User: The target is a DUF6894 domain-containing protein from Alphaproteobacteria.

Target sequence: MNRFYFHIVDGQFVRDEEGQEFPGLEEAKAEAIAAARSIMREAIWAGRLPLNEGIQITDGNGTVLMTVPFRDAITIEE

Starting antibody Fv, numbered sequentially along each chain: VH: QVQLVQSGAEVKKPGASVKVSCKAFGYTITDYSMHWVRQAPGQGLEWVGWIYRVYGTTRYAQKFQGRVTMTRDTSISTAYMELSRLRSDDTAVYYCARPFLIFFFALASWGQGTMVTVSS VL: DIQMTQSPSSVSASVGDRVTIACQASQYIGDFSNWYQQRPGKAPQLLIDKTSTLYSGVPSRFSGSGSGTDFTLTINSLQPEDFATYYCQQSYEYPFTFGGGTKLEIK

Here is the predicted structure of the unmutated complex.
């Protein structure tokens, strides 16, 4: 188990100071996708869709491991 | 080191209003939505509403619509809940609560609660 | 509004016992079920997010399961500090309703 931190980036910056433990980066990525969808659900209830933002995953040292754009967490059908 | 500190207990008469404050420490108050939850003595938890982190958009549970107003003052890192036309069944502890970032809906940080007593 | 029906309303158990608490949503909520512990005179504390994810610092004797409309909280090997009231909550759509609570009393 390793601790991963999930920051909102590329618009507003919101630092995750608590983090959460996962077995590895693949599980952390799945959580980042779920988090992006949850953030967009809340935003839609407020009449917004912040597609230019993303979730940045870091370790406890602040090393950036990956970034999950909100656009990549959903499929937009037009 | 996230901490939510609420204003003190209030005693009100029916028909009055109450405004409960919730001062946030350890984070920027506009980065997270704020929820309000109440608990009548000996009863369960009841969601009152939230104020959205961006632009302060609000949503309230239907039973409070028209009587509750949620606001914030970012200059002093404080959220407020005002409940008007109080009646005896509004007697409860009122909590402010903040979601965890990756668990926006699960409420990870709670204020200590503010007891509001409405009695004639 | 989505109703969360929690059972039992109270349970008495001994230290070391296994306790299961059920919560049923009135409609599909996916995995958006959360669990809280509230000790007397204290604010609630988050135990479980999204059905089964333990919040930071929660002992591993707590577990959550379920999906759709039926959810459970299980406490293995009860400890004296587990004497509290437990609430489920749906976070699928506002208003984010709570269950009625389950008071756990230690014999």
């Amino acid at each position: 188990m390793n601790r991963f931190y999930f920051h909102i980036v590329d618009g507003q910056f919101v630092r995750d100071e608590e983090g959460q433990e996962f077995p590895g980066l693949e599980e952390a990525k799945a959580e980042a996708i779920a988090a992006a969808r949850s953030i967009m659900r809340e935003a839609i209830w407020a009449g917004r869709l912040p597609l230019n933002e993303g979730i940045q995953i870091t370790d406890g040292n602040g090393t950036v491991l990956m970034t999950v754009p909100f656009r990549d967490a959903i499929t937009i059908e037009e | 080191q996230v901490q939510l500190v609420q204003s003190g207990a209030e005693v009100k008469k029916p028909g009055a209003s109450v405004k409960v404050s919730c001062k946030a420490f350890g984070y920027t108050i506009t980065d997270y939505s704020m929820h309000w939850v109440r608990q009548a003595p000996g009863q369960g938890l009841e969601w009152v509403g939230w104020i959205y982190r961006v632009y302060g958009t609000t949503r309230y549970a239907q039973k409070f619509q028209g009587r509750v107003t949620m606001t914030r003052d970012t200059s002093i890192s404080t959220a407020y809940m005002e409940l008007s036309r109080l009646r005896s069944d509004d007697t409860a502890v009122y909590y402010c609560a903040r979601p965890f970032l990756i668990f926006f809906f699960a409420l990870a940080s709670w204020g200590q609660g503010t007891m509001v007593t409405v009695s004639s | 509004d989505i109703q969360m029906t929690q059972s039992p309303s109270s349970v008495s158990a001994s230290v070391g016992d296994r306790v299961t608490i059920a919560c049923q949503a009135s409609q599909y909520i996916g995995d958006f079920s959360n669990w809280y512990q509230q000790r007397p005179g204290k604010a609630p504390q988050l135990l479980i997010d999204k059905t089964s994810t333990l919040y930071s610092g929660v002992p591993s004797r707590f577990s959550g399961s379920g999906s759709g409309t039926d959810f459970t909280l299980t406490i293995n090997s009860l400890q004296p500090e587990d004497f509290a009231t437990y609430y489920c909550q749906q976070s699928y759509e506002y208003p984010f309703t709570f269950g009625g609570g389950t008071k756990l009393e230690i014999k």

Model: All structures and effects here come from comparing computed models, not from measurements.

User: Light Ser56 and Ser91 graze target Arg3 and Arg41, respectively. What does light S56M with S91T do to complex formation?

Model: Complex formation is predicted to be disfavoured, so the start remains the baseline. No reliable pose emerges to explain why.

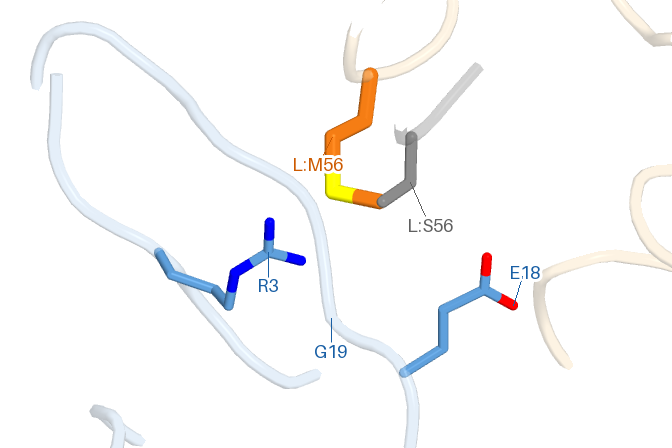
Light S56M near target Arg3 and Glu18, with the old side chain gray, the new one orange and target residues blue. These views use one predicted model apiece and draw its polar contacts as dashes; only those that persist from model to model count as bonds in the text.

User: Heavy Phe103, in CDR-H3, rests against target Gln20 and Glu31. Is the effect of F103Y on affinity positive, negative or null?

Model: Roughly null in the prediction, and the baseline stays. The tyrosine meets target Phe6, Ala35 and Ile39 and makes a backbone hydrogen bond with Ser38, apparently an even trade.

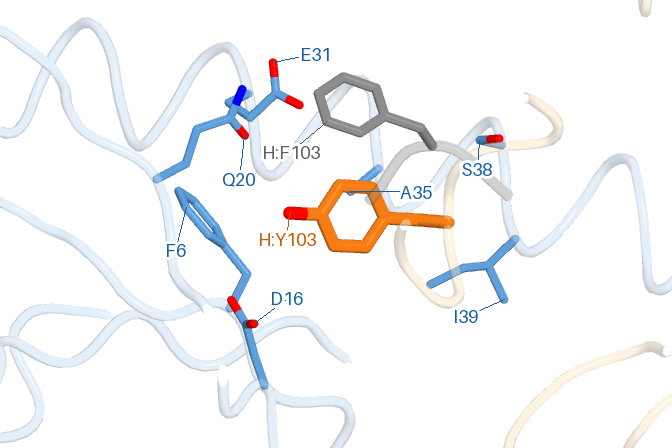
Heavy F103Y among target Phe6, Ala35, Ser38 and Ile39, with the old binder laid onto the new pose.

User: Heavy Phe104 has no stable contact, and light Glu93 brushes target Arg41 and Trp45. Does heavy F104R with light E93Y bind worse than the baseline?

Model: Yes, it is predicted to be far worse. Its placement is uncertain, and neither mutation can be singled out.

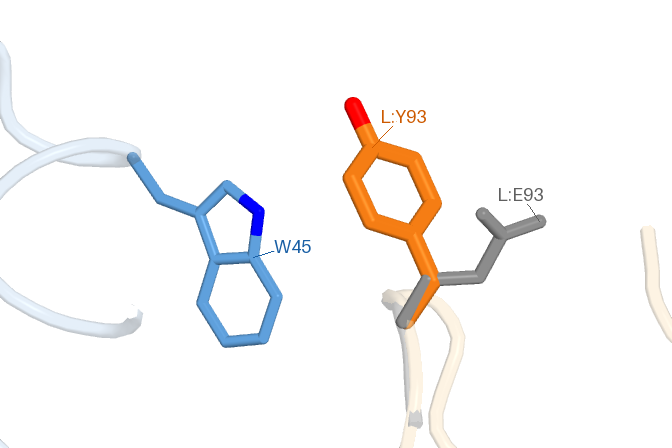
Light E93Y beside target Trp45, laid onto the baseline pose.

User: Heavy Tyr55 lies against target Arg48, and heavy Phe103 against target Gln20 and Glu31. Predict how heavy Y55L with F103L affects complex formation.

Model: It is predicted to be strongly disfavoured, with no dependable pose. Lost aromatic packing may contribute, though the two effects cannot be separated.

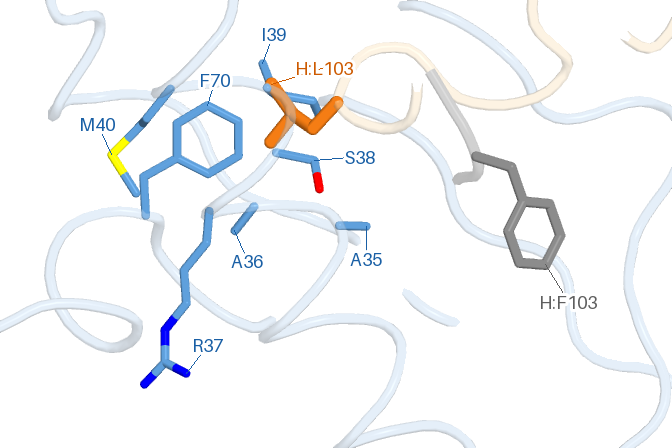
Heavy F103L near target Ala35, Ser38 and Ile39, laid onto the baseline pose.

User: Light Ser56 skims target Arg3, and light Tyr94, in CDR-L3, leans on target Trp45. Which way does light S56E with Y94L move affinity, if at all?

Model: The predicted effect is strongly positive, making this the baseline. Light Glu56 has no steady partner, while light Leu94 still meets target Trp45. Heavy Trp50 gains contact with target Ala46, and heavy Arg59 loses its hydrogen bond to the target backbone. Leucine may fit the target's tryptophan better.

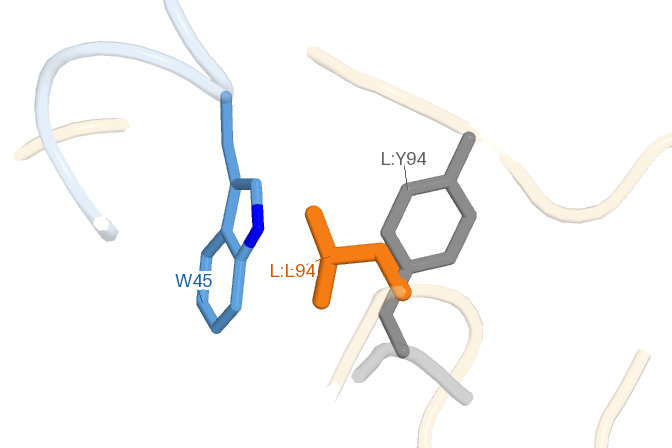
Light Y94L beside target Trp45.

User: Heavy Phe103 now contacts target Glu31, and heavy Phe104 grazes target Ser38. Is heavy F103Y with F104R a worse binder than the baseline?

Model: No, it is predicted to be better, and both mutations carry forward. Heavy Tyr103 lies against target Phe6, Glu31, Ala35 and Ile39. Both new residues hydrogen-bond to target Gln20, and heavy Arg104 forms a salt bridge with target Glu31. The pair plausibly suits a hydrophobic patch with a polar, acidic edge.

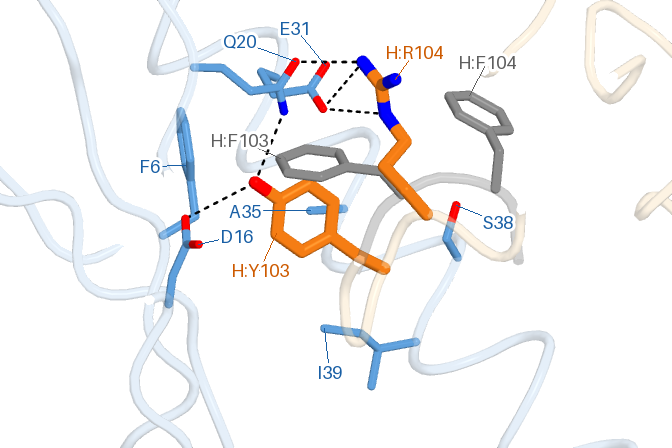
Heavy F103Y and F104R among target Phe6, Gln20, Glu31 and Ile39.

User: Light Ser91 just reaches target Trp45. What does light S91T alone do to complex formation?

Model: It is predicted to be strongly disfavoured. Light Thr91 gains a backbone hydrogen bond with target Arg41, but heavy Leu101 loses target Glu18. The added methyl group may displace neighbouring loops.

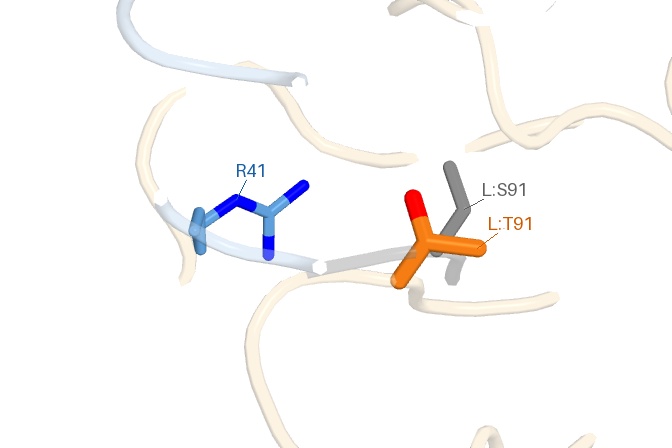
Light S91T beside target Arg41.

User: Heavy Trp50 hydrogen-bonds to target Glu42 and covers Glu42, Trp45 and Ala46; light Leu94 also touches target Trp45. Is heavy W50T with light L94V positive, negative or null for affinity?

Model: Strongly negative, as modelled, and the pose is unresolved. Shrinking both side chains probably removes support for the target helix.

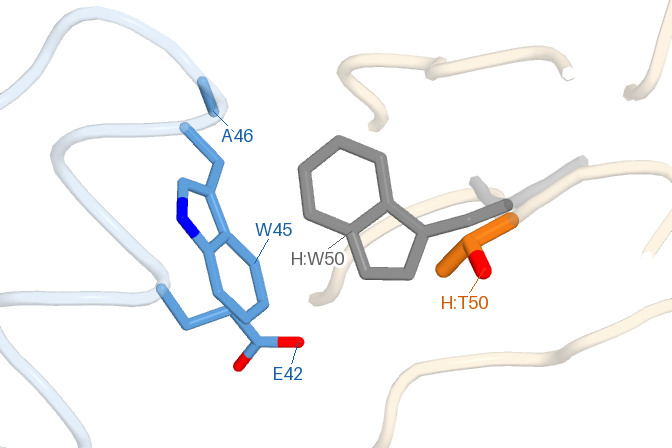
Heavy W50T near target Glu42, Trp45 and Ala46, laid onto the baseline pose.

User: Heavy Phe105 contacts target Ser38, Glu42 and Trp45. Light Tyr92 meets target Arg41 through packing and a backbone hydrogen bond. Does heavy F105Q with light Y92D bind worse?

Model: Yes, predicted binding is worse. Heavy Gln105 touches and hydrogen-bonds to target Glu42, while heavy Trp50 loses its bond there. Light Asp92 forms a salt bridge with target Arg41. These polar contacts seemingly cannot repay the lost aromatic packing.

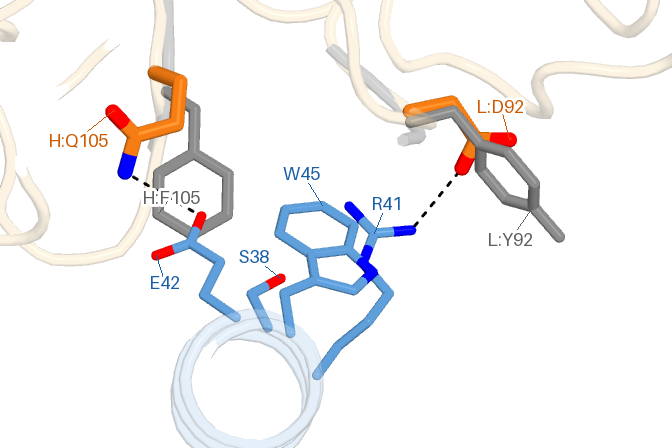
Heavy F105Q and light Y92D with target Ser38, Arg41, Glu42 and Trp45.

User: Heavy Tyr52 covers target Glu42, Ala43 and Ala46, and heavy Ile102 touches target Ile8 and Val14. Predict complex formation for heavy Y52F with I102W.

Model: It is expected to be strongly disfavoured. With no trustworthy pose, crowding by tryptophan and loss of the tyrosine hydroxyl are only possible causes.

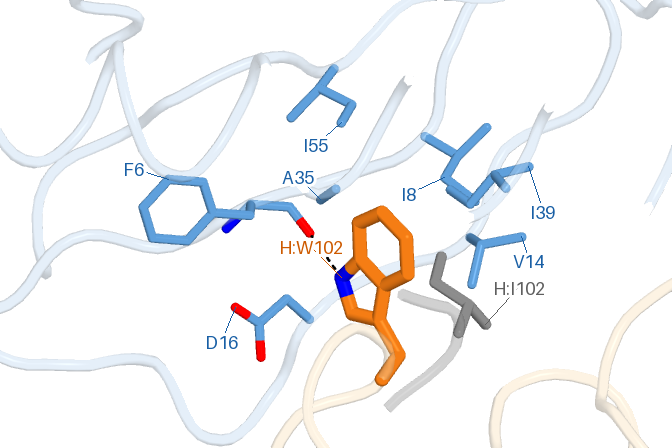
Heavy I102W among target Phe6, Ile8 and Val14.

User: Heavy Tyr55, in CDR-H2, rests on target Arg48. Is the effect of Y55N on affinity positive, negative or null?

Model: Positive in the prediction, so this variant becomes the baseline. The smaller, polar asparagine hardly reaches target Arg48, and the contacts do not explain the gain.

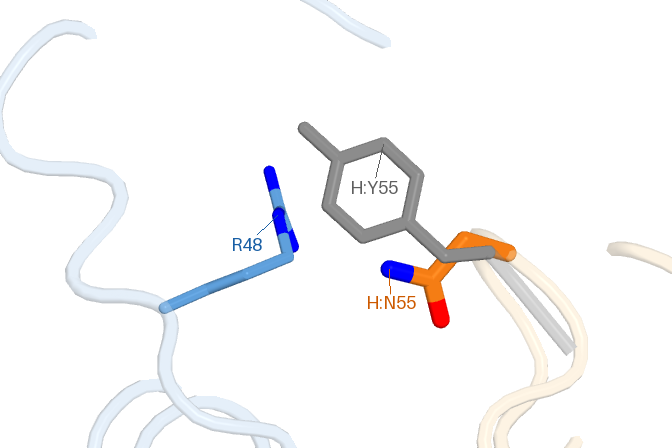
Heavy Y55N beside target Arg48.

User: Light Leu94 sits against target Trp45. Is the reversion L94Y worse at binding than the baseline?

Model: Yes, far worse by prediction. Tyrosine still touches target Trp45, but heavy Phe105 no longer does. This isolates the preference for leucine and suggests that the larger ring disturbs shared packing.

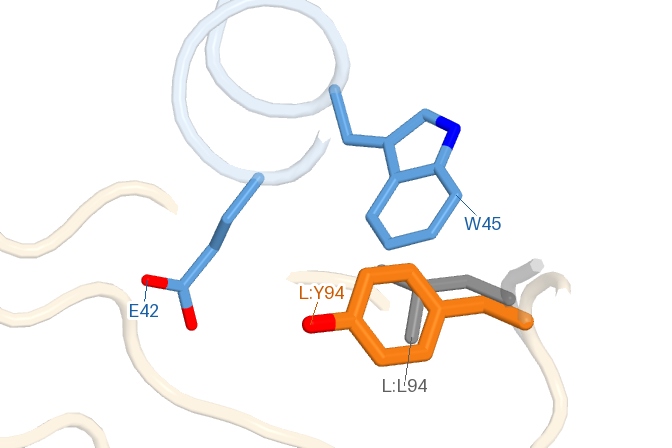
Light L94Y near target Glu42 and Trp45.

User: Heavy Ser33, in CDR-H1, hydrogen-bonds to target Glu42. How does S33K affect complex formation?

Model: It is predicted to be strongly disfavoured, with no settled pose. Lysine complements the glutamate's charge but is probably too long for this spot.

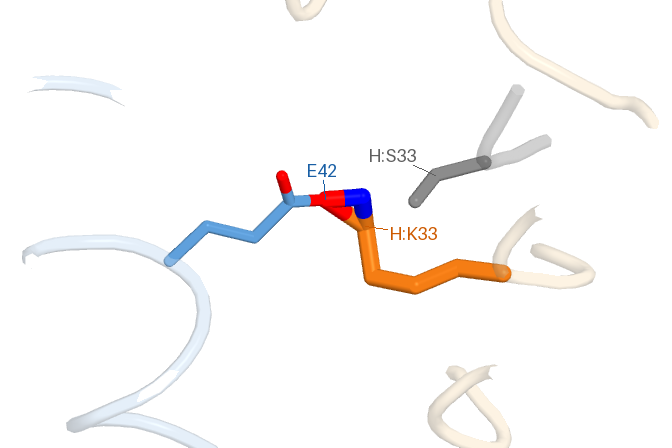
Heavy S33K beside target Glu42.

User: Heavy Arg104 bonds with target Gln20 and Glu31, and light Phe96 contacts target Trp45. Is heavy R104Q with light F96L positive, negative or null for affinity?

Model: The computed effect is strongly negative. Heavy Gln104 shifts to target Ser38 and Glu42, and light Leu96 has no lasting contact. Heavy Leu101 and Tyr103 also lose target Glu18 and Phe6, respectively. Both the missing salt bridge and the missing ring may matter.

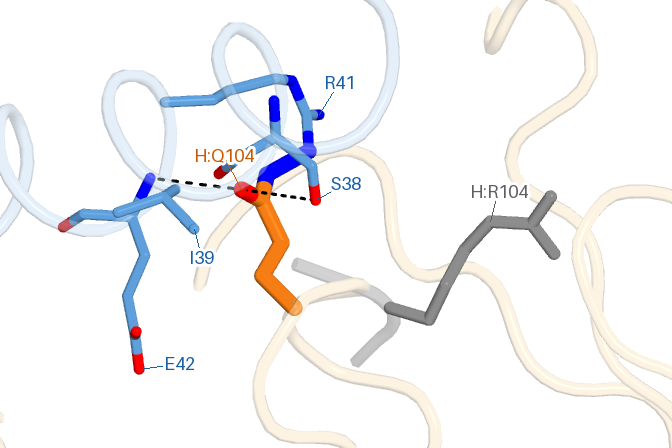
Heavy R104Q near target Ser38 and Glu42, with the old binder laid onto the new pose.

User: Heavy Thr57 touches target Ala46, and light Leu94 touches target Trp45. Does heavy T57L with light L94V bind worse?

Model: Yes, it is modelled as far worse. Both positions keep their partners, so the contacts leave the drop unexplained.

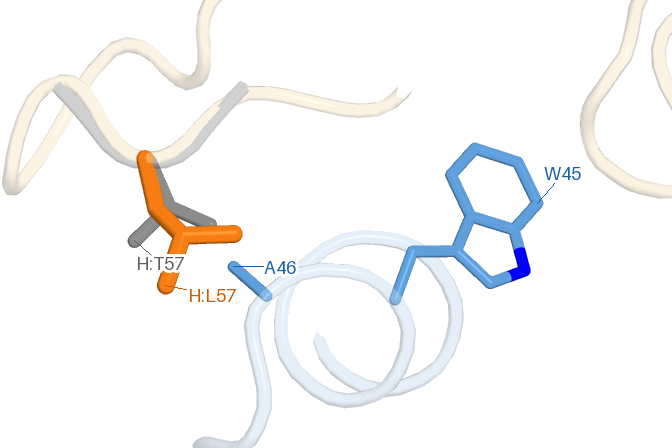
Heavy T57L near target Trp45 and Ala46.

User: Light Tyr92 lies along target Arg41. Predict the effect of Y92W on complex formation.

Model: It is predicted to be essentially unaffected, and the baseline stays. Tryptophan keeps the contact with target Arg41 while light Phe32 loses it, suggesting that the larger ring brings no net benefit.

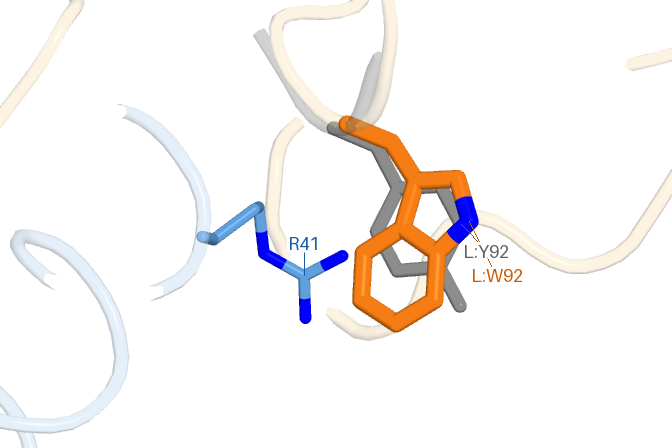
Light Y92W beside target Arg41.

User: Heavy Tyr52 covers target Glu42, Ala43 and Ala46 and hydrogen-bonds to Arg48. Light Glu56 sits near the like-charged target Glu18. Is heavy Y52H with light E56S positive, negative or null for affinity?

Model: Negative, by prediction. Heavy His52 keeps only target Glu42 and Ala46, light Ser56 has no stable partner, and heavy Arg53 loses a salt bridge with target Glu42. These losses probably outweigh any relief from repulsion.

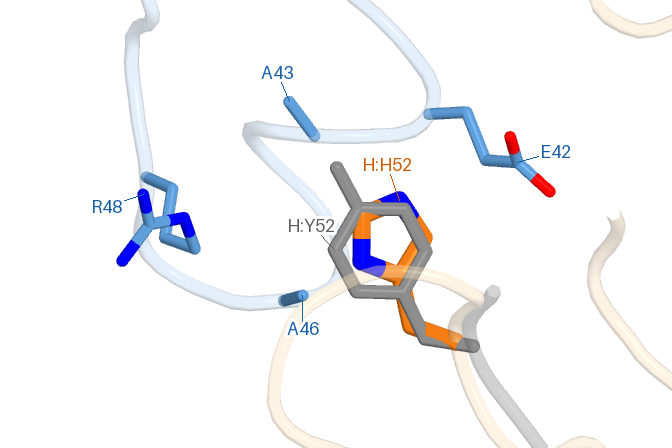
Heavy Y52H among target Glu42, Ala43, Ala46 and Arg48.

User: Which variant is best overall?

Model: The one carrying heavy Y55N, F103Y and F104R with light S56E and Y94L. It is predicted to bind far better than the start, with a confidently modelled interface.

Its sequence: VH: QVQLVQSGAEVKKPGASVKVSCKAFGYTITDYSMHWVRQAPGQGLEWVGWIYRVNGTTRYAQKFQGRVTMTRDTSISTAYMELSRLRSDDTAVYYCARPFLIYRFALASWGQGTMVTVSS VL: DIQMTQSPSSVSASVGDRVTIACQASQYIGDFSNWYQQRPGKAPQLLIDKTSTLYEGVPSRFSGSGSGTDFTLTINSLQPEDFATYYCQQSYELPFTFGGGTKLEIK

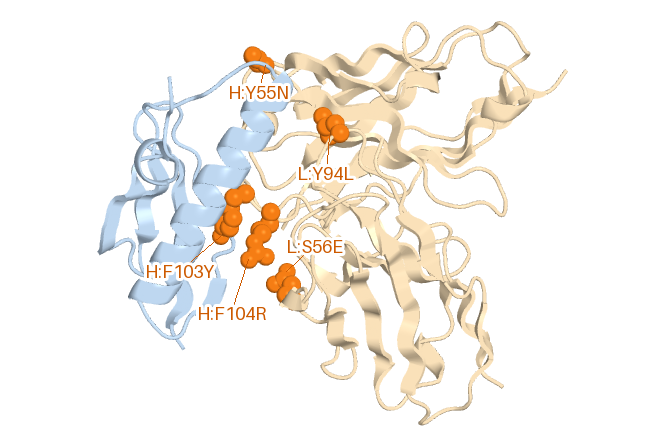
The whole complex, with the target pale blue, the binder pale orange and the mutated side chains as orange spheres.

User: What does this target want from a binder?

Model: The predictions favour close hydrophobic packing around target Trp45, supplied by heavy Trp50 and Phe105 and light Leu94 and Phe96. Leucine clearly beats tyrosine at light 94. Target Glu42 takes hydrogen bonds from heavy Trp50 and the small heavy Ser33, with heavy Tyr52 lying alongside. Target Arg41 accepts tyrosine or tryptophan at light 92.

In CDR-H3, they favour heavy Tyr103 and Arg104 together: a ring against target Phe6, Ala35 and Ile39, hydrogen bonds to target Gln20, and a positive charge for target Glu31. At heavy 55, asparagine is preferred to tyrosine.

They argue against lysine at heavy 33 and threonine at light 91, even though one offers a complementary charge and the other gains a hydrogen bond. More tentatively, because the mutations come in pairs, they discourage shrinking the aromatics around target Trp45, replacing heavy Tyr52, or enlarging heavy Ile102.